# Nanobody against GroES: mutation notes

GroES, target sequence: MMADKLNVTPLHDRVIVKPAPAEEKTSSGLIIPDTAKEKPQRGTVVAAGPGKKDEPVTVKEGDTVLYGKYAGTEIQIDGNDYLIMRESDILAIV

Nanobody (VHH), starting sequence: QVQLVESGGGLVQAGGTLKLSCAASGSIASIDLMAWYRQAPGKQRELVASILRDGYILYADSVKGRFTISKDNAENTLYLRMNSLKPEDTAVYYCKAGILVGGDRLRYWGQGTQVTVSS

Predicted starting complex, target first:
């Protein structure tokens, strides 16, 4: 099954992102201390809107992106959790 | 805590119309998404439509052009107007609220309302 196909199509500049698994969790349950600075989050673009006239969305399905810790709104699609955000919430393609 | 109560379901003939309501109460100030989901017997719960705090609306491809989501902020009530209903729309329809509080993402669900579309 192609896990990144959705039955929804975002409009305008909206992008649906699958967050990456937490990198800092350990099998023993140890929690890595938060040393007071916000870190960007990483995820994979699973759907992207077409943008607006003269302002196309430049991220593409399959891109790995960085975004702010509080960016986006959680939405569940086909039993999986995603974030929907504006392209402007995306900090970088990596 | 958020409480969600759906209403407006029922039995209709194919081609008919229904309007669902979802009344939200409790600690609703932090809601950043409200949505309708549906679940037919033996199937996974699927997104039907959602509306974000800023008014952005997303529909499942299967309901575009037939269903309209809206929200009355003064009454804290989410609506789903369903036109041109088909037997495949038969399901229990659930209201969902998503909340972001202090970095935590929380989810609240209603009990559901049955929609049955006969041919």
């Amino acid at each position: 099954m192609m896990a990144d196909k959705l039955n929804v199509t975002p409009l305008h500049d909206r992008v649906i992102v699958k967050p990456a698994p937490a990198e800092e969790k350990t099998s023993s349950g140890l929690i890595i201390p938060d040393t007071a600075k916000e870190k960007p989050q990483r995820g994979t673009v699973v759907a992207a809107g077409p943008g607006k006239k003269d302002e196309p969305v430049t991220v593409k399905e399959g891109d790995t992106v960085l975004y702010g810790k509080y960016a986006g709104t959680e939405i569940q699609i086909d039993g999986n959790d995603y974030l929907i955000m504006r392209e402007s919430d995306i900090l970088a393609i990596v | 805590q958020v409480q969600l109560v759906e209403s407006g379901g029922g039995l209709v003939q194919a081609g008919g119309t229904l309007k669902l309501s979802c009344a939200a109460s409790g600690s609703i100030a932090s809601i950043d998404l409200m949505a309708w989901y549906r679940q037919a017997p033996g199937k996974q719960r699927e997104l039907v439509a959602s509306i974000l705090r800023d008014g952005y609306i997303l529909y499942a491809d299967s309901v575009k052009g037939r269903f309209t989501i809206s929200k009355d902020n003064a009454e804290n009530t989410l609506y789903l107007r369903m036109n041109s209903l088909k037997p495949e729309d038969t399901a229990v329809y659930y209201c969902k609220a998503g909340i972001l509080v202090g970095g935590d993402r929380l989810r609240y669900w209603g009990q559901g309302t049955q929609v049955t579309v006969s041919s």

GroES is the bacterial co-chaperonin that works with GroEL in protein folding. Residues are numbered sequentially along each chain shown, not by an antibody scheme. All structures here are predicted, and every change in binding is a model's judgement of those predicted interfaces, not a measurement.

## The site

The modelled site on GroES combined an N-terminal loop (Leu6 to His12), a second loop (Lys69 to Gly72), the Asp78-Gly79 turn and neighbouring strands. It offered three kinds of chemistry: nonpolar side chains such as Leu11, Ile75 and Ile84; charged ones, with Arg14 and Arg86 basic and Glu74 and Asp81 acidic; and exposed backbone in the loops.

In the starting nanobody, CDR1 Leu33 and framework Leu47 lay against target Ile75, and Leu33 also met Thr73. CDR2 Leu52 covered Thr73 and Ile84, Asp54 formed salt bridges with Arg14 and Arg86, and Tyr56 sat among Leu11, Arg14 and Ile84 while hydrogen-bonding to the backbone of Leu11. Leu58 and framework Asp61 reached the N-terminal loop, and framework Tyr37 met Gln76. In CDR3, Arg105 hydrogen-bonded to the backbone of Ala71 and Gly72, and Arg107 formed salt bridges with Glu74 and Asp81. This design was the first incumbent.

## Ile57Pro/Leu100Asp/Arg107Lys

This mutant changed CDR2 position 57 and CDR3 positions 100 and 107. The modelled interface deteriorated, and the incumbent stayed. Ile57 had no steady target contact and Leu100 only grazed target Tyr70, whereas Arg107 held salt bridges with Glu74 and Asp81. The new side chains could not be placed with confidence. Lysine keeps the positive charge but lacks arginine's broad charged group, which may have weakened the pairing with two acids; the other two mutations could equally have contributed.

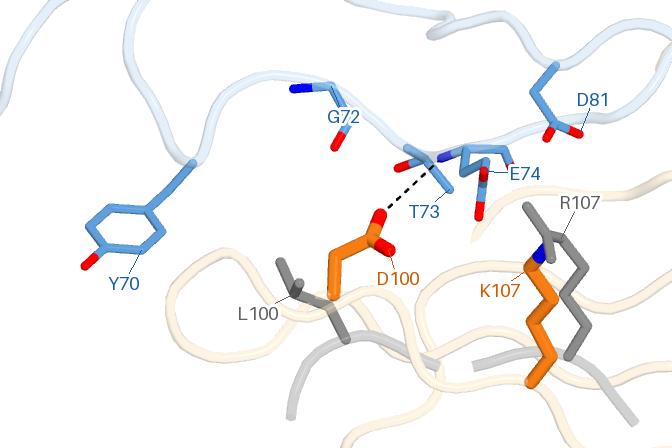
Close-up of Arg107Lys and Leu100Asp near target Tyr70, Gly72, Thr73, Glu74 and Asp81, with old side chains gray, new ones orange and target residues blue. Dashes in these pictures mark polar contacts in a single prediction; the discussion ignores those that don't recur across predictions.

## Lys96Asn/Leu100Arg

Both mutations of this mutant lay in CDR3. The modelled interface improved, and the pair became the new incumbent. Lys96 had brushed target Gln76, and Asn96 made no steady contact. At position 100, leucine's slight touch on Tyr70 gave way to an arginine that lay against Tyr70 and hydrogen-bonded to the backbone of Tyr70 and Gly72. The likely reason is that a long, polar side chain can use exposed loop backbone that leucine cannot, although the two mutations were not separated.

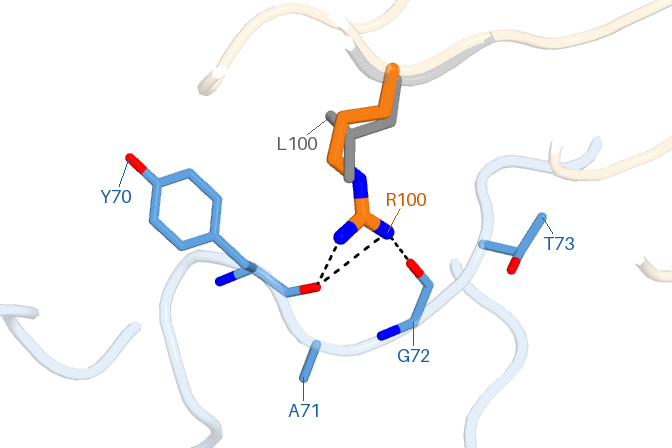
Close-up of Leu100Arg beside target Tyr70, Ala71, Gly72 and Thr73.

## Leu33Val/Tyr56Phe/Arg105Asn

Here one mutation fell in each CDR. The modelled interface deteriorated sharply, and the incumbent was kept. Leu33 had covered Thr73 and Ile75; Tyr56 had combined contacts to Leu11, Arg14 and Ile84 with a hydrogen bond to the Leu11 backbone; Arg105 had hydrogen-bonded to the backbone of Ala71 and Gly72 and lain against Glu74 and Leu83. No reliable placement emerged for the replacements. Phenylalanine has no hydroxyl with which to keep the Leu11 hydrogen bond, a probable cost, but the three mutations cannot be told apart.

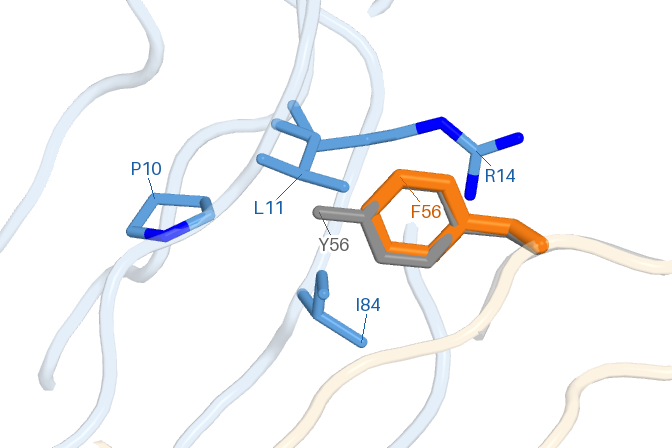
Close-up of Tyr56Phe near target Pro10, Leu11, Arg14 and Ile84.

## Gly103Ala/Arg105Phe

This mutant altered two nearby CDR3 positions. It was a large step back: the modelled interface deteriorated strongly and the incumbent remained. Gly103 had only skimmed Tyr70, while Arg105 supplied hydrogen bonds to the backbone of Ala71 and Gly72 and contacts to Glu74 and Leu83. The positions of Ala103 and Phe105 were too uncertain to read. A phenylalanine side chain cannot make those hydrogen bonds, which may have mattered, but the pair leaves the cause open.

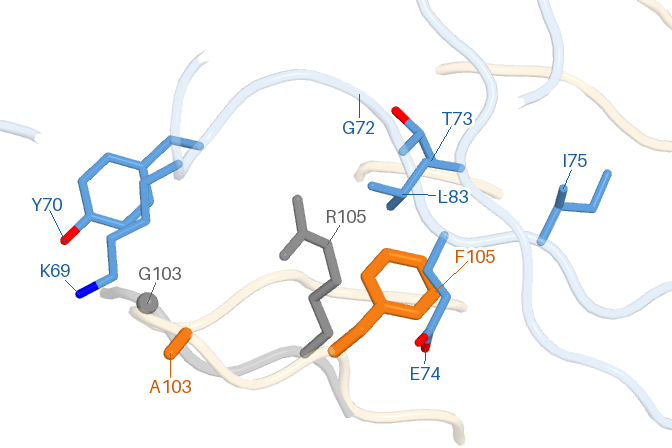
Close-up of Arg105Phe and Gly103Ala, laid onto the earlier design's pose, near target Lys69, Tyr70, Gly72, Thr73, Glu74, Ile75 and Leu83.

## Gly102Ile/Arg105Phe

The same Arg105 mutation was now paired with isoleucine at CDR3 position 102. Again the modelled interface deteriorated by a wide margin, so nothing was carried forward. Gly102 had made only a light contact with Tyr70, and the role of Arg105 was as described above. Neither new side chain had a dependable position. Isoleucine is much bulkier than glycine and may have disturbed the loop, though the loss of Arg105 is an equally plausible source.

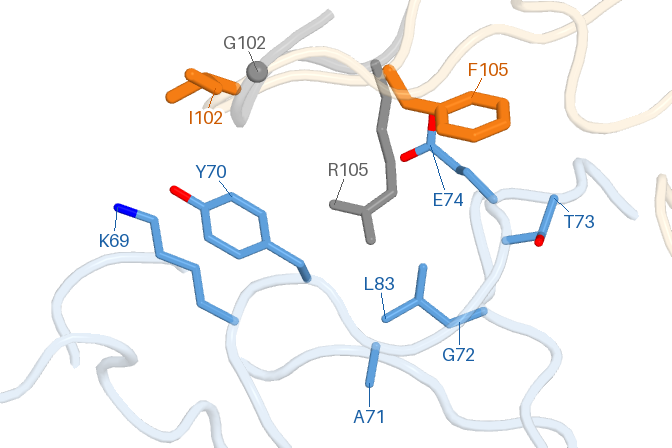
Close-up of Arg105Phe and Gly102Ile near target Lys69, Tyr70, Ala71, Gly72, Thr73, Glu74 and Leu83.

## Ser50Phe/Gly102Ile

This mutant joined a CDR2 mutation at position 50 to the isoleucine at CDR3 position 102. The modelled interface held about level, and the incumbent was retained. Ser50 had just touched Ile75; Phe50 lay firmly against both Ile75 and Ile84. Leu58 also gained contacts with Thr9 and Pro10, but framework Leu47 gave up Ile75, and Ile102 found no steady partner. The nonpolar gains may have been offset by the loss at Leu47 or by the bulk at position 102.

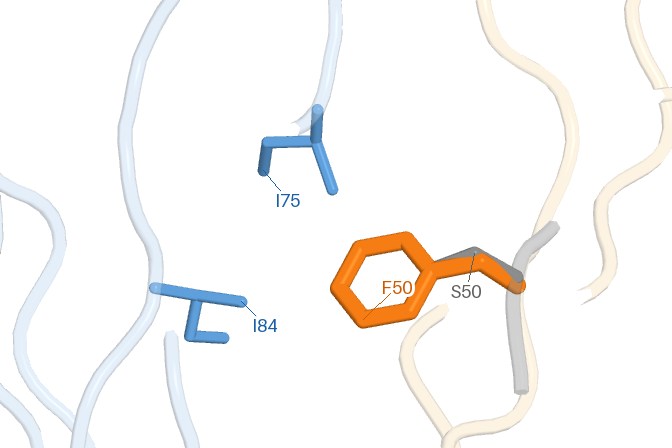
Close-up of Ser50Phe near target Ile75 and Ile84.

## Ser50Phe/Tyr56Glu

Two CDR2 positions changed together in this mutant. The modelled interface deteriorated severely, leaving the incumbent in place. Ser50 had little to lose, but Tyr56 had touched Leu11, Arg14 and Ile84 and hydrogen-bonded to the Leu11 backbone. The model gave no trustworthy position for either new residue. Glutamate lacks the aromatic ring that had met Leu11 and Ile84, so position 56 is the likelier weak point, since Phe50 had been tolerated in the preceding mutant.

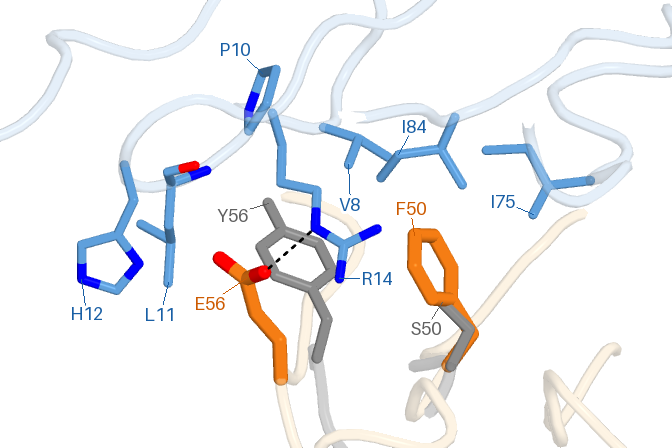
Close-up of Tyr56Glu and Ser50Phe near target Val8, Pro10, Leu11, His12, Arg14, Ile75 and Ile84.

## Ser50Phe/Asp104Arg/Arg105Phe

This mutant combined one CDR2 mutation with two adjacent ones in CDR3. The modelled interface improved, and all three mutations were carried forward. Phe50 again covered Ile75 and Ile84, and Leu58 gained Thr9, Pro10 and Leu11, while Leu47 lost Ile75. Phe105 gave up the hydrogen bonds of Arg105 and its contact with Leu83, but lay against Thr73 and Glu74. Neither Asp104 nor Arg104 had a steady contact. Added nonpolar contact is a plausible reason. Since Arg105Phe had twice appeared in much weaker mutants, its effect seems to depend on the accompanying mutations.

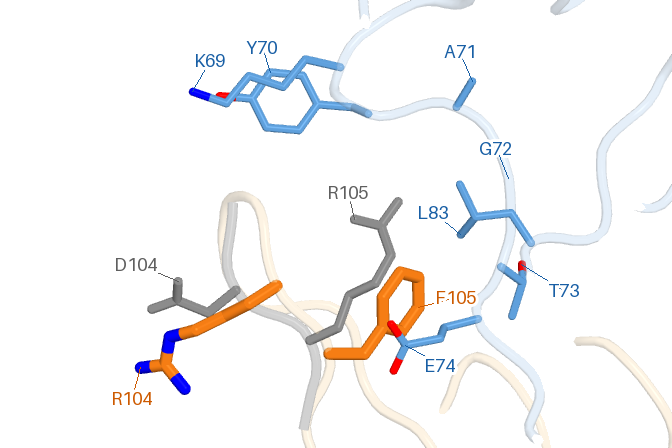
Close-up of Arg105Phe and Asp104Arg near target Lys69, Tyr70, Ala71, Gly72, Thr73, Glu74 and Leu83.

## Leu52Tyr/Phe105Tyr

In this mutant, tyrosine replaced a CDR2 leucine and the CDR3 phenylalanine. The modelled interface deteriorated greatly, and the incumbent stood. Leu52 had rested on Thr73 and Ile84, and Phe105 on Thr73 and Glu74. Both tyrosines were left without a confident placement. Tyrosine is larger and more polar than leucine, so it may have suited the nonpolar contact at position 52 poorly, but the mutations were not tested apart here.

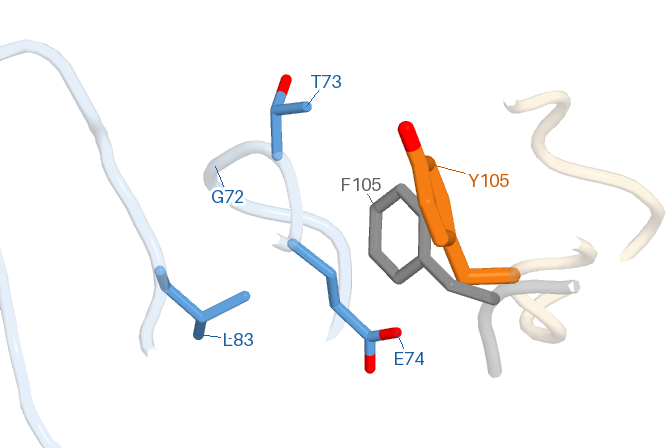
Close-up of Phe105Tyr near target Gly72, Thr73, Glu74 and Leu83.

## Leu33Gly/Arg100Leu/Arg107Asn

One CDR1 and two CDR3 contact residues were replaced at once. The modelled interface deteriorated heavily, so the incumbent was unchanged. Leu33 had covered Thr73 and Ile75, Arg100 had hydrogen-bonded to the backbone of Tyr70, Ala71 and Gly72, and Arg107 had paired with Glu74 and Asp81. No settled arrangement was predicted for the new residues. None could readily do the old job: glycine has almost no side chain, leucine's cannot hydrogen-bond, and asparagine has no charge.

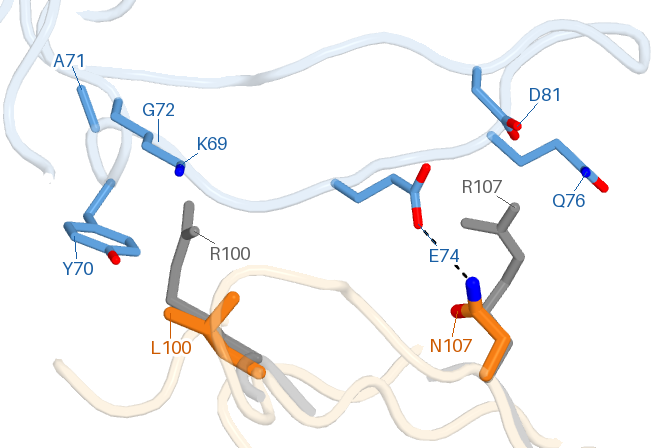
Close-up of Arg100Leu and Arg107Asn near target Lys69, Tyr70, Ala71, Gly72, Glu74, Gln76 and Asp81.

## Leu33Phe/Tyr56Phe

This mutant placed phenylalanine at CDR1 position 33 and CDR2 position 56. The modelled interface deteriorated strongly; the incumbent held. This time the new contacts could be read. Phe33 kept Thr73 but lost Ile75, which Leu47 picked up. Phe56 kept Arg14 and Ile84 but lost Leu11, both the side-chain contact and the backbone hydrogen bond. Leu58 also dropped Thr9, Pro10 and Leu11. The missing hydroxyl at position 56 probably loosened the hold on the N-terminal loop, with Leu33Phe a possible contributor.

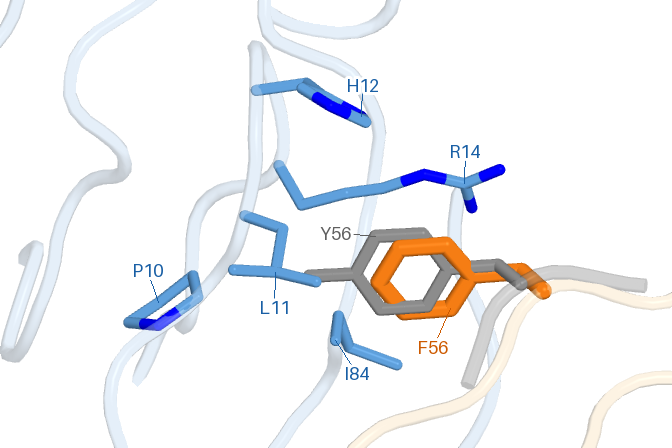
Close-up of Tyr56Phe near target Pro10, Leu11, His12, Arg14 and Ile84.

## Tyr56Glu/Arg100Tyr

Glutamate returned at CDR2 position 56, now with tyrosine at CDR3 position 100. The modelled interface deteriorated markedly, and the incumbent was not replaced. Tyr56 had anchored Leu11, Arg14 and Ile84, and Arg100 had bound the backbone of the Tyr70-Gly72 stretch. Neither new side chain was placed reliably. Tyrosine is shorter than arginine and uncharged, so it may not have matched the earlier reach, while glutamate removed the ring at position 56; the shares of each are unknown.

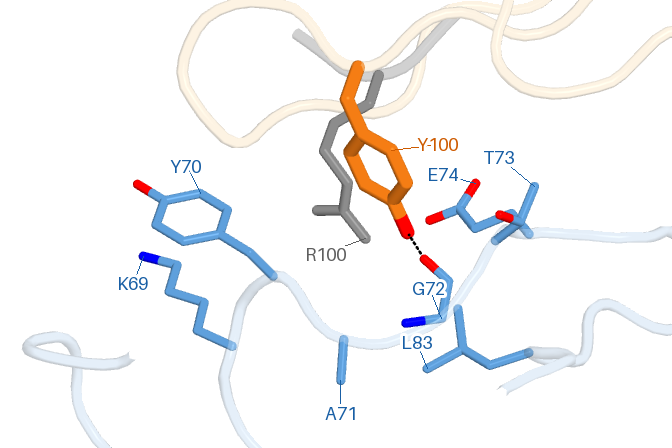
Close-up of Arg100Tyr near target Lys69, Tyr70, Ala71, Gly72, Thr73, Glu74 and Leu83.

## Tyr59Thr/Arg100Lys

This mutant changed a residue at the edge of CDR2 and the arginine at CDR3 position 100. The modelled interface was essentially unchanged, and the incumbent was retained. Tyr59 had brushed Asn7 and Val8; Thr59 had no steady contact. Lys100 preserved the hydrogen bonds to the backbone of Tyr70 and Gly72 but lost the one to Ala71 and the packing against Tyr70. Binder Ser62 gained hydrogen bonds to Asn7, one through its own backbone. Lysine, like arginine, is long and positively charged, which may explain why much of the role survived.

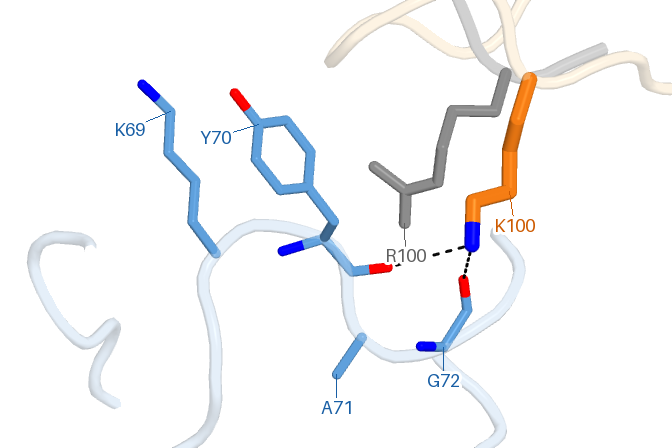
Close-up of Arg100Lys near target Lys69, Tyr70, Ala71 and Gly72.

## Ile57Thr/Phe105Tyr

Here a CDR2 isoleucine became threonine and Phe105 became tyrosine. The modelled interface deteriorated, and the incumbent stayed. Position 57 grazed Leu11 before and after. Tyr105 kept Thr73 and Glu74 and even added a hydrogen bond to the Glu74 backbone. Elsewhere, Leu47 gained Ile75, but Gln44 lost its contact with Asp78 and Arg100 its hydrogen bond to the Ala71 backbone. These mixed changes do not clearly explain the decline.

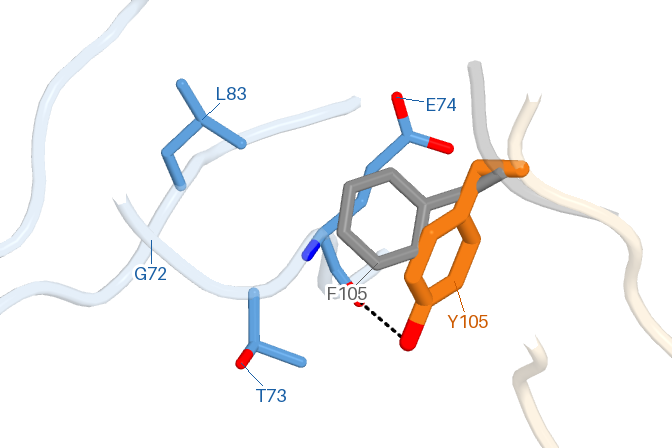
Close-up of Phe105Tyr near target Gly72, Thr73, Glu74 and Leu83.

## Asp54Glu/Phe105Leu/Arg107Lys

Two of these mutations preserved charge, one in CDR2 and one in CDR3, while the third replaced an aromatic side chain with leucine. The modelled interface deteriorated by a large amount, and the incumbent remained. Asp54 had paired with Arg14 and Arg86, Arg107 with Glu74 and Asp81, and Phe105 had lain on Thr73 and Glu74. The replacements had no reliable predicted positions. Charge alone may not suffice at positions 54 and 107, where side-chain size and shape also changed, but Phe105Leu clouds that reading.

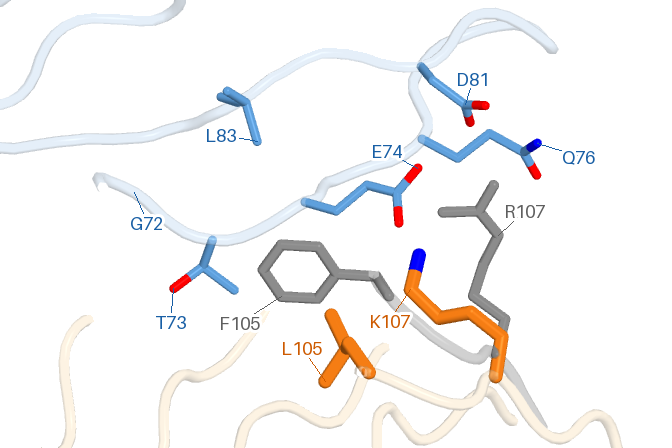
Close-up of Arg107Lys and Phe105Leu near target Gly72, Thr73, Glu74, Gln76, Asp81 and Leu83.

## Asp54Gln/Tyr56Ser/Arg107Gln

This mutant replaced two charged residues and the CDR2 tyrosine. The modelled interface deteriorated drastically, so the incumbent was kept. Asp54 and Arg107 had carried the salt bridges to the basic and acidic patches of the target, and Tyr56 had held Leu11, Arg14 and Ile84. The new side chains could not be located with any certainty. Glutamine is neutral and cannot form a salt bridge, a likely part of the loss, alongside serine's much smaller size.

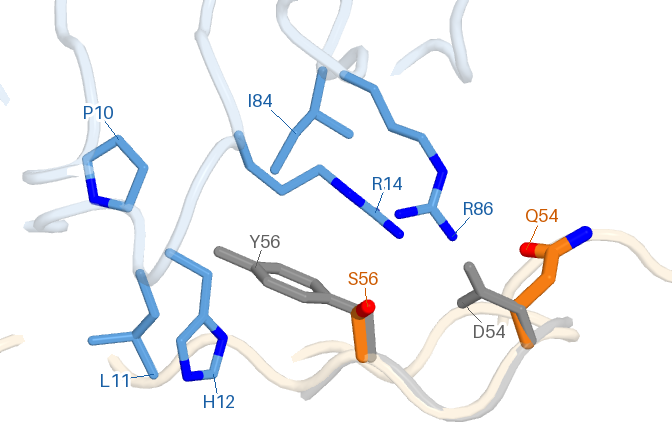
Close-up of Tyr56Ser and Asp54Gln, laid onto the earlier design's pose, near target Pro10, Leu11, His12, Arg14, Ile84 and Arg86.

## Asp32Asn/Leu52Asp/Tyr56Arg

One CDR1 mutation was joined here by two in CDR2. The modelled interface deteriorated profoundly, and no mutation was carried forward. Asp32 had only skimmed Thr73, but Leu52 had covered Thr73 and Ile84, and Tyr56 had held Leu11, Arg14 and Ile84. The predicted positions of the replacements were not dependable. Aspartate put a charge where leucine had met nonpolar Ile84, and arginine at position 56 faced the target's own Arg14; either could have been unfavorable.

## Tyr59Gly/Gly103Ala

This mutant trimmed position 59 at the edge of CDR2 and added a methyl group at CDR3 position 103. The modelled interface improved, and the mutant became the incumbent. Tyr59 had brushed Asn7 and Val8; Gly59 grazed only Val8. Ala103 touched Lys69 as well as Tyr70, both lightly, and Leu47 regained Ile75. The restored nonpolar contact at Leu47 may have helped, but such small changes explain the gain only in part. Gly103Ala had earlier accompanied a strong decline, when position 105 changed with it.

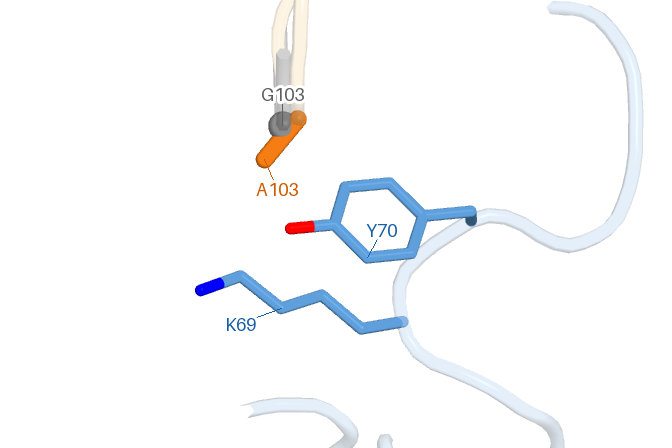
Close-up of Gly103Ala near target Lys69 and Tyr70.

## Phe50Val/Leu52Gln/Arg107Ala

Two CDR2 residues and the CDR3 arginine changed in this mutant. The modelled interface deteriorated very substantially, and the incumbent was kept. Phe50 had covered Ile75 and Ile84, but Val50 just touched Ile75. Gln52 exchanged leucine's contacts for hydrogen bonds to Arg14 and Thr73. Ala107 had no steady contact, so both salt bridges vanished. Leu33 and Leu47 also lost Ile75, and Leu58 lost Thr9. The new hydrogen bonds probably could not offset the combined loss of nonpolar contact and charge pairing.

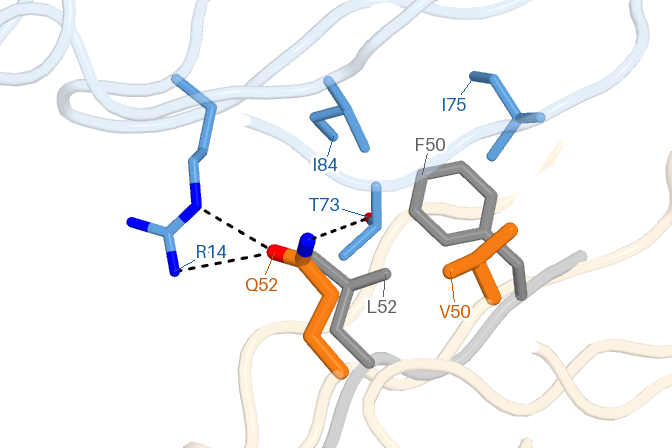
Close-up of Leu52Gln and Phe50Val near target Arg14, Thr73, Ile75 and Ile84.

## The best design

The best design overall was the Tyr59Gly/Gly103Ala mutant, which also carried Lys96Asn, Leu100Arg, Ser50Phe, Asp104Arg and Arg105Phe. Its modelled interface was far better than that of the start, with moderate confidence in the predicted pose.

Best nanobody sequence: QVQLVESGGGLVQAGGTLKLSCAASGSIASIDLMAWYRQAPGKQRELVAFILRDGYILGADSVKGRFTISKDNAENTLYLRMNSLKPEDTAVYYCNAGIRVGARFLRYWGQGTQVTVSS

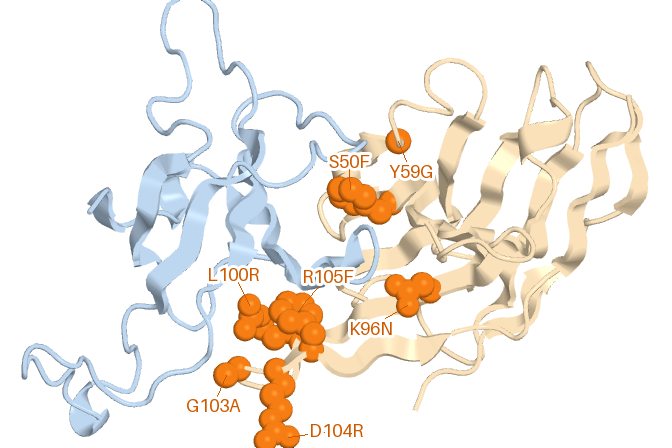
The whole final complex, with the target pale blue, the binder pale orange and the side chains that differ from the start shown as orange spheres.

## What this target wants from a binder

The predictions favor a nonpolar center facing Thr73, Ile75 and Ile84. Leu33, Leu47, Phe50 and Leu52 supplied it in the best design. Every replacement tried at positions 33 and 52 came in a much weaker mutant, as did valine at position 50, though always alongside other mutations. Phe50 itself was present in improved, unchanged and deteriorated mutants, so it appears helpful rather than sufficient.

Around that center, the predictions favor charges that complement the target: Asp54 toward Arg14 and Arg86, and Arg107 toward Glu74 and Asp81. Neutral replacements there, and also glutamate or lysine of the same charge, appeared only in weaker mutants. Keeping the original residues is the cautious choice, although neither position was tested alone.

Tyr56 is best left as tyrosine, which joins a ring near Leu11 and Ile84 to a hydrogen bond with the Leu11 backbone. Phenylalanine, glutamate, serine and arginine all came with large declines, again in company. Leu58 and Asp61, which hold the N-terminal loop, were never mutated, so their importance rests on contacts alone.

At position 100, a long, positively charged side chain suits the exposed backbone of Tyr70 and Gly72. Arginine came with an improvement and lysine roughly held level, whereas aspartate, leucine and tyrosine appeared in weaker mutants. Position 105 depends on its surroundings: phenylalanine worked alongside Phe50 and Arg104 but not in two earlier pairings, and tyrosine or leucine in its place brought no gain.

What the predictions advise against is polar or charged substitution in the nonpolar center, loss of either salt-bridging residue, and replacement of Tyr56. At the lightly touching positions 59 and 103, small residues were accepted in the best design, but the contacts only partly show why.